# Minibinder mutations against an ACT domain-containing protein from Eubacteriales

Target sequence: MIKQVSVFLENKKGRLSEALEILHKNDINLRSLTIAETTDYGILRLIPNKPEQAAEKLKEAGFVVNQTKVLAIEVNDSPGSMLTVIKGLSMSDIDIEYSYCCLPVHEHKVVIILKVSDSEKAIELLRQSSCAKLIEAEAFA

Starting binder sequence: SKERMKKNLRKLLKLYAKKGKDELFELIVSLLIDMKNSGIEVDEEELKKYLTDEEYKELIRRVFQ

Backbone model:
């Protein structure tokens, strides 16, 4: 599993830019960025190359931050590849809480981030899969 | 700042009470740990205002144990 950094974005203009400026100033690269947003709030979800430093620097700047473990899987960049993975998890009664894309590690592959209801069960299934490869934090260094 | 932390806590509590999302609860836990480590006193009655009894017990267990 890898570490995601979650950042609470208050309903104030410029908070996203401020967070990204902090990461830039500290030479922290992002493999992925997405915003889970409603009308009331935003949560910035980051896959940084230096997750502990990113969380620390954002906290020092007054952001509310959390780190959580997520799955990173590599699948073929072809039709149906993601569907096969999702079907396998669903058939084993594993809920996907959210998912988003990440920068690829290898050509003709895609990396997908998954937050799931049962990480240990999902890892077991994915290790036995011929169509998905678990990505570890070392691949993002 | 102390005031920014308290303001964010209140906003997160109100949002969590409306939405019930685990990610919001985890952000509340993280903020309370930071406030505790910074010596900022937390109003426990305000926590109880926005949380169920079970959520309050879980929060206290995670932050103050």
């Amino acid at each position: 599993m890898i570490k995601q950094v979650s950042v609470f974005l208050e309903n104030k203009k410029g908070r996203l830019s401020e967070a990204l400026e902090i990461l830039h100033k500290n030479d922290i690269n992002l493999r992925s960025l997405t915003i889970a947003e409603t009308t009331d709030y935003g949560i910035l979800r980051l896959i940084p190359n230096k997750p502990e430093q990113a969380a620390e620097k954002l906290k020092e700047a007054g952001f509310v931050v959390n780190q959580t473990k997520v799955l990173a899987i590599e699948v073929n960049d072809s039709p149906g590849s993601m569907l096969t993975v999702i079907k396998g998890l669903s058939m084993s009664d594993i809920d996907i809480e959210y998912s988003y894309c990440c920068l690829p590690v290898h050509e003709h592959k895609v990396v997908i981030i998954l937050k799931v209801s049962d990480s240990e069960k999902a890892i077991e299934l994915l290790r036995q899969s011929s169509c998905a490869k678990l990505i570890e934090a070392e691949a993002f260094a | 700042s102390k005031e920014r932390m308290k303001k964010n806590l209140r906003k997160l509590l109100k949002l969590y009470a409306k939405k019930g999302k685990d990610e919001l609860f985890e952000l509340i836990v993280s903020l309370l740990i930071d406030m505790k480590n910074s010596g900022i006193e937390v109003d426990e009655e305000e926590l109880k205002k926005y949380l169920t009894d079970e959520e309050y017990k879980e929060l206290i267990r995670r932050v103050f144990q």

All structures and binding effects here are model predictions, and experiments might show otherwise.

## 1. N8H+E23F

On the binder's first helix, N8 rested against target E10 and V64. On the second, E23 hydrogen-bonded to target S6, touched I43 and formed a salt bridge with R45. The mutant came out behind in the prediction. H8 kept only V64, while F23 lay against target Y41 and I43. The ring probably could not make up for the lost polar pairings.

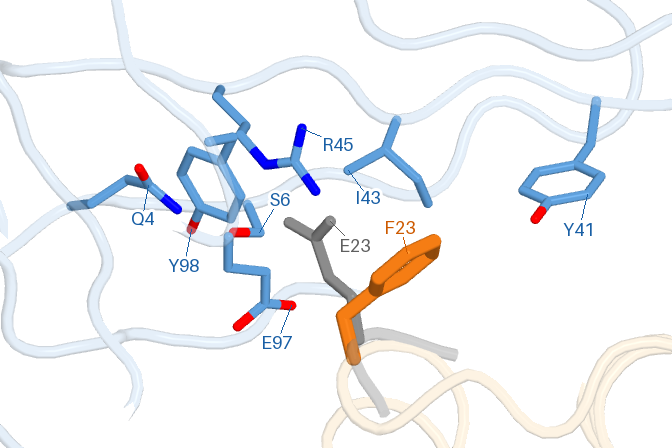
E23F near target S6, Y41, I43 and R45, with the old side chain gray, the new one orange and target residues blue. Only one of the repeated predictions is pictured each time, with dashes for its possible hydrogen bonds; a bond that most other predictions lack is treated as absent in the text.

## 2. R4T+L31Y

Binder R4, on the first helix, formed a salt bridge with target E10 and hydrogen bonds to the A61 and G62 backbone, despite the like-charged R15 nearby. Binder L31, on the second, touched target V64. The prediction put this mutant behind the parent sequence. Y31 still met V64, but T4 made no lasting contact, suggesting that threonine was too short to replace arginine.

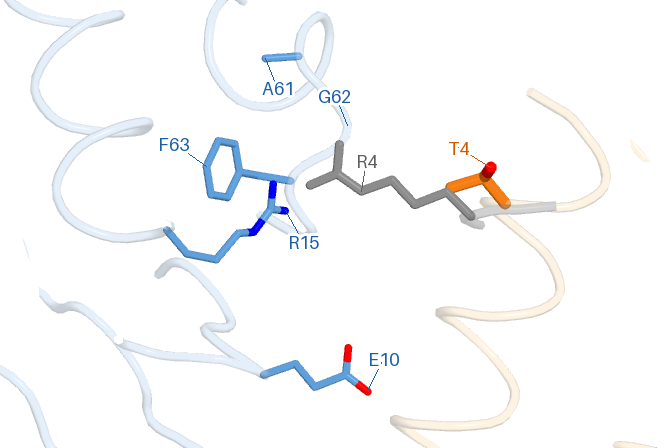
R4T beside target E10, R15, A61 and G62.

## 3. K7W+S30N

Binder K7 had no steady partner, and S30, on the second helix, hydrogen-bonded to the backbone of target V65. This pair came out behind. W7 found no partner either, while N30 kept the backbone bond and added one to target N66. Binder L24 replaced L27 against target I43. These contacts did not clearly explain the setback.

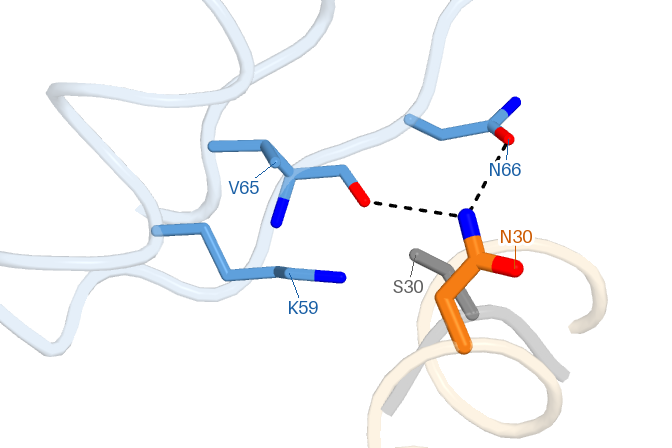
S30N with target K59, V65 and N66.

## 4. N8K+L12V

Binder N8 touched target E10 and V64, and L12, a helical turn away, lay against F8 and V64. The mutant fell far behind in the prediction. K8 hydrogen-bonded to the target G62 backbone but brought positive charge near R15, and the shorter V12 lost V64. Repulsion and thinner hydrophobic packing may both have contributed.

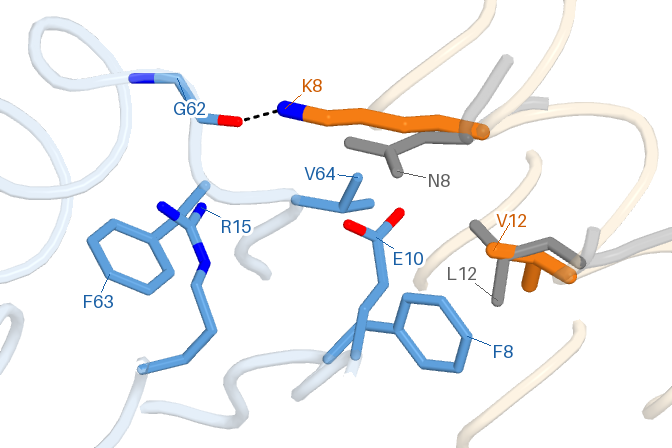
N8K+L12V facing target F8, E10, R15, G62 and V64.

## 5. N8R+L12E

The same binder residues changed, N8 beside target E10 and V64, and L12 against F8 and V64. The result was far behind the parent sequence, with no reliable binding arrangement predicted. Burying glutamate against hydrophobic side chains would plausibly be costly, and arginine may have been repelled by target R15.

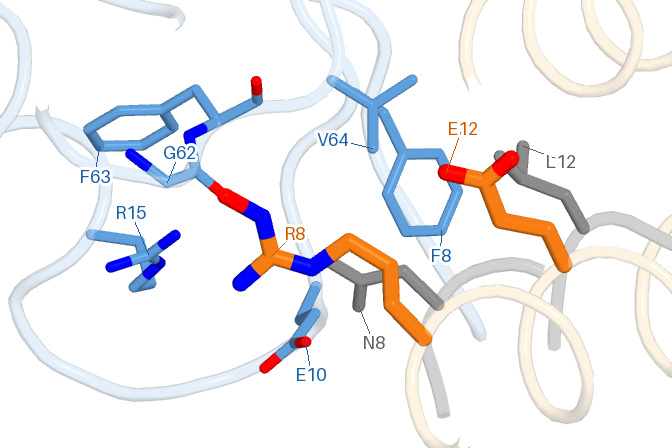
N8R+L12E with target F8, E10, R15 and V64.

## 6. R4Q+E23L

Binder R4 and E23 formed salt bridges with target E10 and R45, respectively, along with nearby hydrogen bonds. Replacing both left the mutant behind in the prediction. Q4 only grazed target G62, and L23 kept just I43. Binder S30 also switched its hydrogen bond from target V65 to N66. Lost charge pairing was a likely cause.

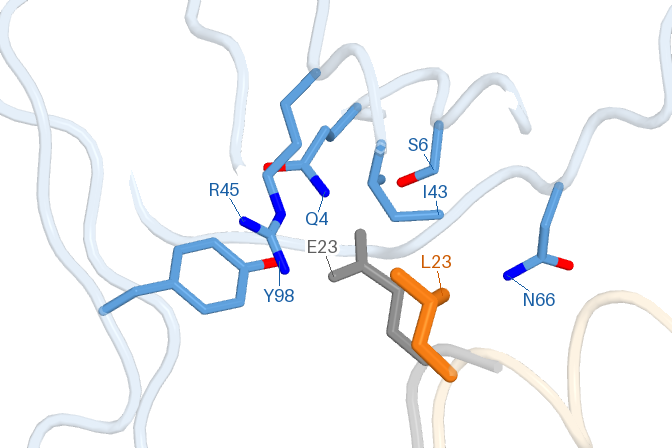
E23L among target S6, I43 and R45.

## 7. L31I+D34S

Along the binder's second helix, L31 touched target V64 and D34 formed a salt bridge with K59. The mutant came out behind. I31 preserved the V64 contact, whereas S34 lost hold of the target. The missing salt bridge was the simplest explanation, although isoleucine's branched shape could also have mattered.

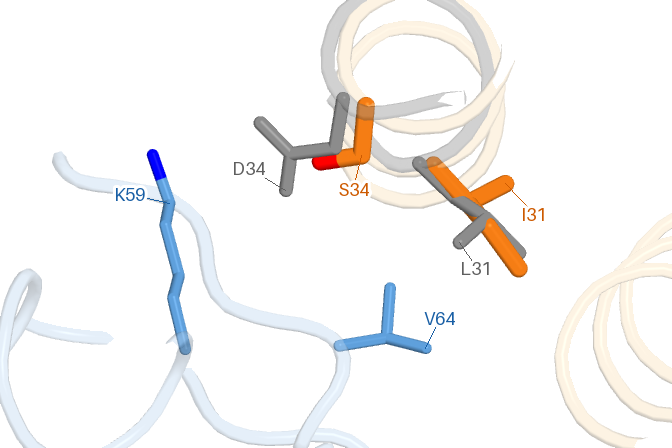
L31I+D34S opposite target K59 and V64.

## 8. L27M+L31Q

Binder L27 sat centrally on the second helix against target F8, I43, V64 and V65, with L31 also on V64. In the prediction, this mutant trailed by a wide margin. Q31 still touched V64, but M27 left V64 and V65 and reached toward target S6 and V7. The longer, unbranched methionine may have fitted this patch less well.

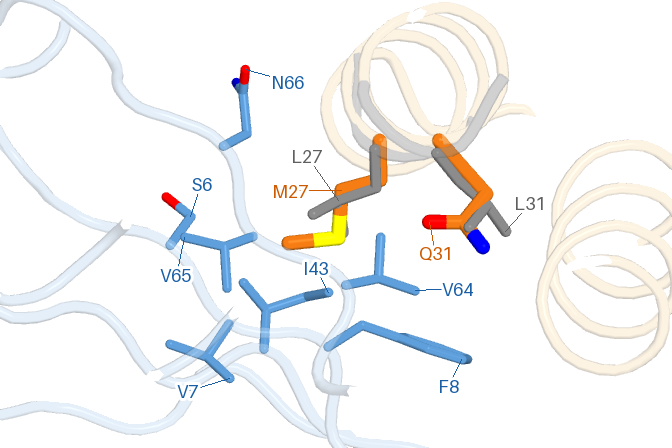
L27M+L31Q with target S6, V7, F8, I43, V64 and V65.

## 9. L12Y+K19H

On the binder's first helix, L12 contacted target F8 and V64, while K19 only brushed T38, D40 and Y41. The mutant came out far behind and could not be placed on the target with confidence. Tyrosine may have been too bulky for the space leucine filled, though its effect was not separated from K19H.

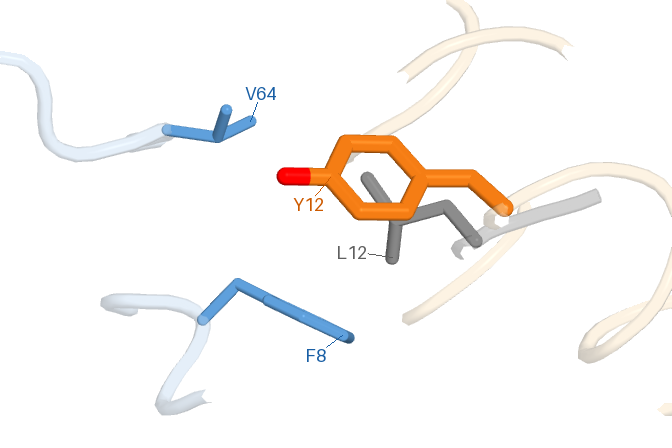
L12Y next to target F8 and V64.

## 10. K11N+L12S

Neighboring binder residues K11 and L12 both lay against target F8, and L12 also reached V64. The prediction placed the mutant far behind, again without a trustworthy arrangement. The short, polar replacements probably stripped away the hydrophobic cover that leucine and lysine's carbon chain had given F8.

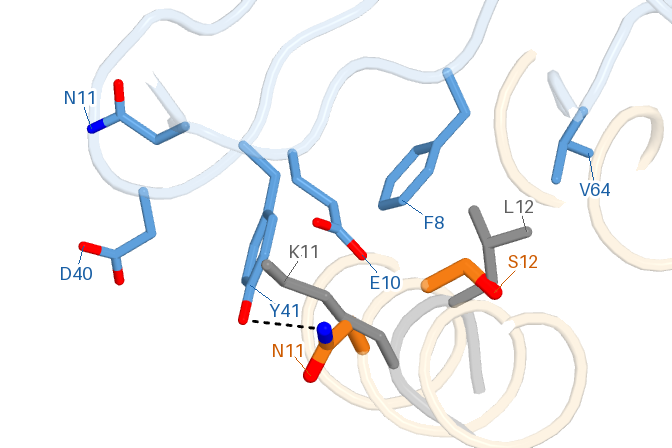
K11N+L12S around target F8, E10 and V64.

## 11. N8Q+K19T

Binder N8 touched target E10 and V64 without hydrogen bonding, and K19 skimmed T38, D40 and Y41. This mutant came out ahead in the prediction and became the parent sequence. Q8 kept V64 and hydrogen-bonded to target E10 and the G62 backbone. T19 had no steady partner, and binder L24 gained target I43. Glutamine's extra reach, without a charge near target R15, plausibly helped, but K19T may have shared the credit.

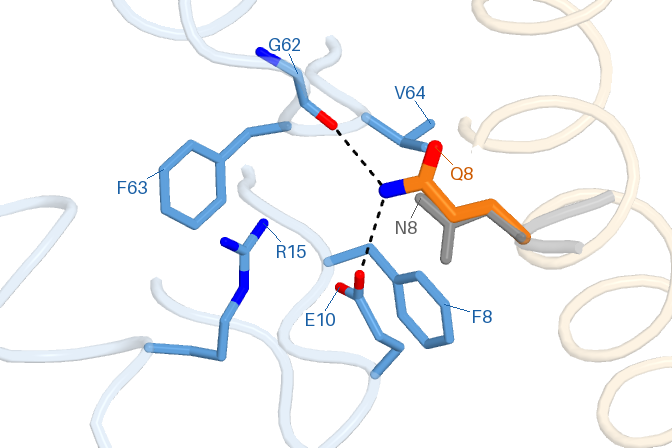
N8Q among target E10, R15, G62 and V64.

## 12. D22Q+L31H

On the binder's second helix, D22 had no steady target contact and L31 touched target V64. The mutant moved ahead of the parent sequence, and both mutations were carried forward. Q22 remained unengaged and H31 stayed on V64, while binder L27 and S30 now rested against target N66. The helix may have settled more favorably, but the contacts did not show which mutation was responsible.

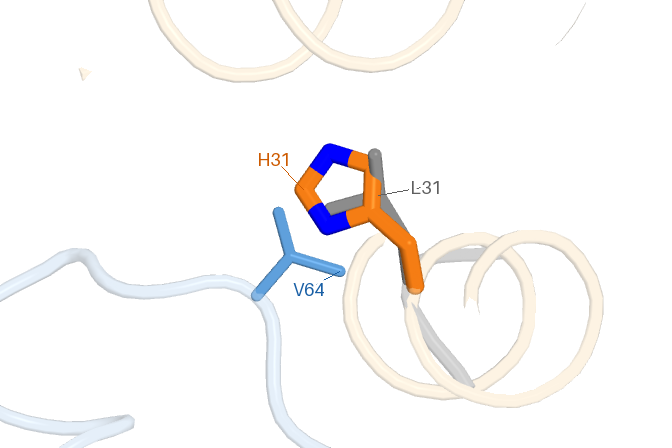
L31H beside target V64.

## 13. E23D+L24I

In the new parent sequence, E23 hydrogen-bonded to target Q4 and S6, touched I43 and paired with R45, while L24 lay against Y41 and I43. These conservative mutations came out behind. D23 kept I43 and the salt bridge but lost the hydrogen bonds, and I24 lost Y41 and scarcely met I43. Side-chain reach apparently mattered even with charge and hydrophobicity preserved.

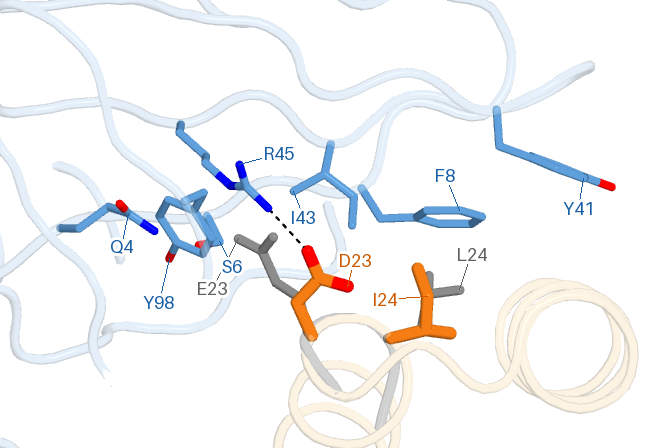
E23D+L24I with target Q4, S6, Y41, I43 and R45.

## 14. K11I+L59V

Binder K11 touched target F8, while L59, on the binder's fourth helix, had no steady target contact. The mutant came out about level in the prediction and was not kept. I11 still met F8, binder L24 gained contact with it, and V59 stayed unengaged. Isoleucine's carbon surface seemed able to stand in for lysine's.

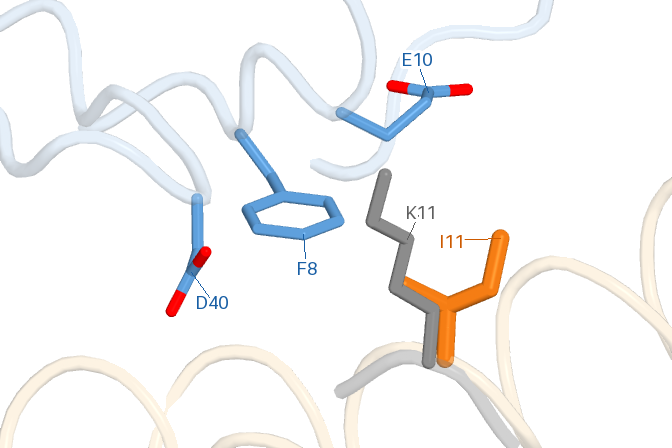
K11I near target F8, E10 and D40.

## 15. L27M+D34V

Binder L27 contacted target I43, V64, V65 and N66, and D34 paired with K59. The mutant landed far behind the parent sequence. M27 again reached toward target S6 and V7, leaving V65 and N66, while V34 touched K59 without a salt bridge. Binder R4 formed a salt bridge with target E10, but poorer central packing and the lost K59 pairing probably outweighed it.

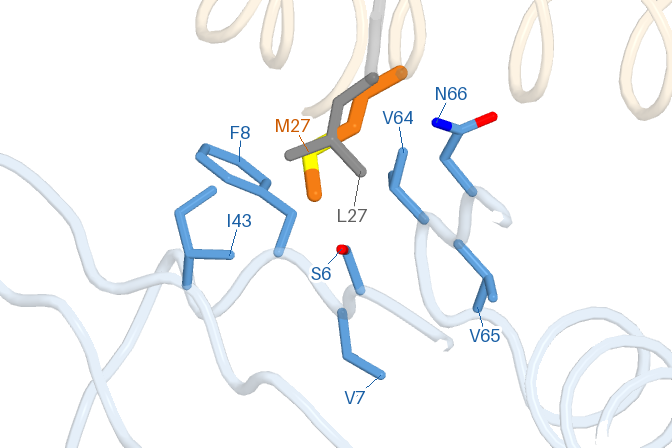
L27M with target S6, V7, F8, I43, V64, V65 and N66.

## 16. E23K+E26Y

Binder E23 bonded to target Q4, S6 and R45, while E26, a turn along the helix, only grazed N66. The prediction left the mutant far behind, with no dependable placement on the target. Lysine probably turned attraction to R45 into repulsion, though E26Y may have added to the loss.

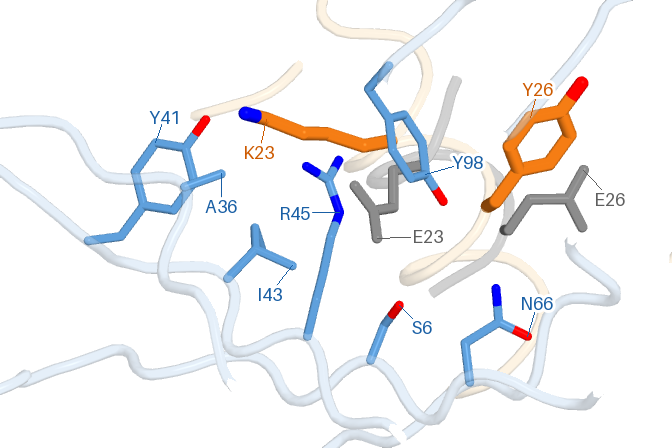
E23K+E26Y near target S6, I43, R45 and N66.

## The resulting design

The best design overall, from mutant 12, carried N8Q+K19T+D22Q+L31H. It came out ahead of the starting binder, with a confidently predicted interface.

Final binder sequence: SKERMKKQLRKLLKLYAKTGKQELFELIVSHLIDMKNSGIEVDEEELKKYLTDEEYKELIRRVFQ

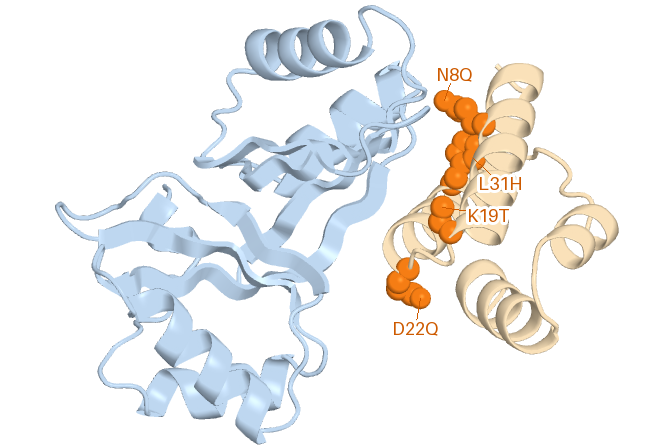
The whole final complex, with the target pale blue, the binder pale orange and side chains that differ from the start as orange spheres.

## What the predictions favor

Because mutations came in pairs, preferences at individual positions remain inferences. The predictions favor leucines over the hydrophobic patch formed by target F8, Y41, I43 and V64. Binder L12 and L27 appeared central, since every mutant altering either fell far behind. L24 and the untested L15 extended that cover, and binder position 11 accepted lysine or isoleucine against target F8.

Around the patch, the predictions favor polar side chains of the right length. On the binder, these were glutamate at 23 for target Q4, S6 and R45, aspartate at 34 for K59, glutamine at 8 for E10 and G62, and serine at 30 for the V65 backbone. Binder R4 also appeared worth keeping, although its salt bridge was absent from the final model, where binder K21 paired with target E37. Histidine at binder position 31 accompanied a gain whose cause remained unclear.

The predictions argue against positive charge at binder positions 8 and 23, smaller, polar or bulkier replacements at 12, methionine at 27, and loss of the acidic side chains at 23 and 34.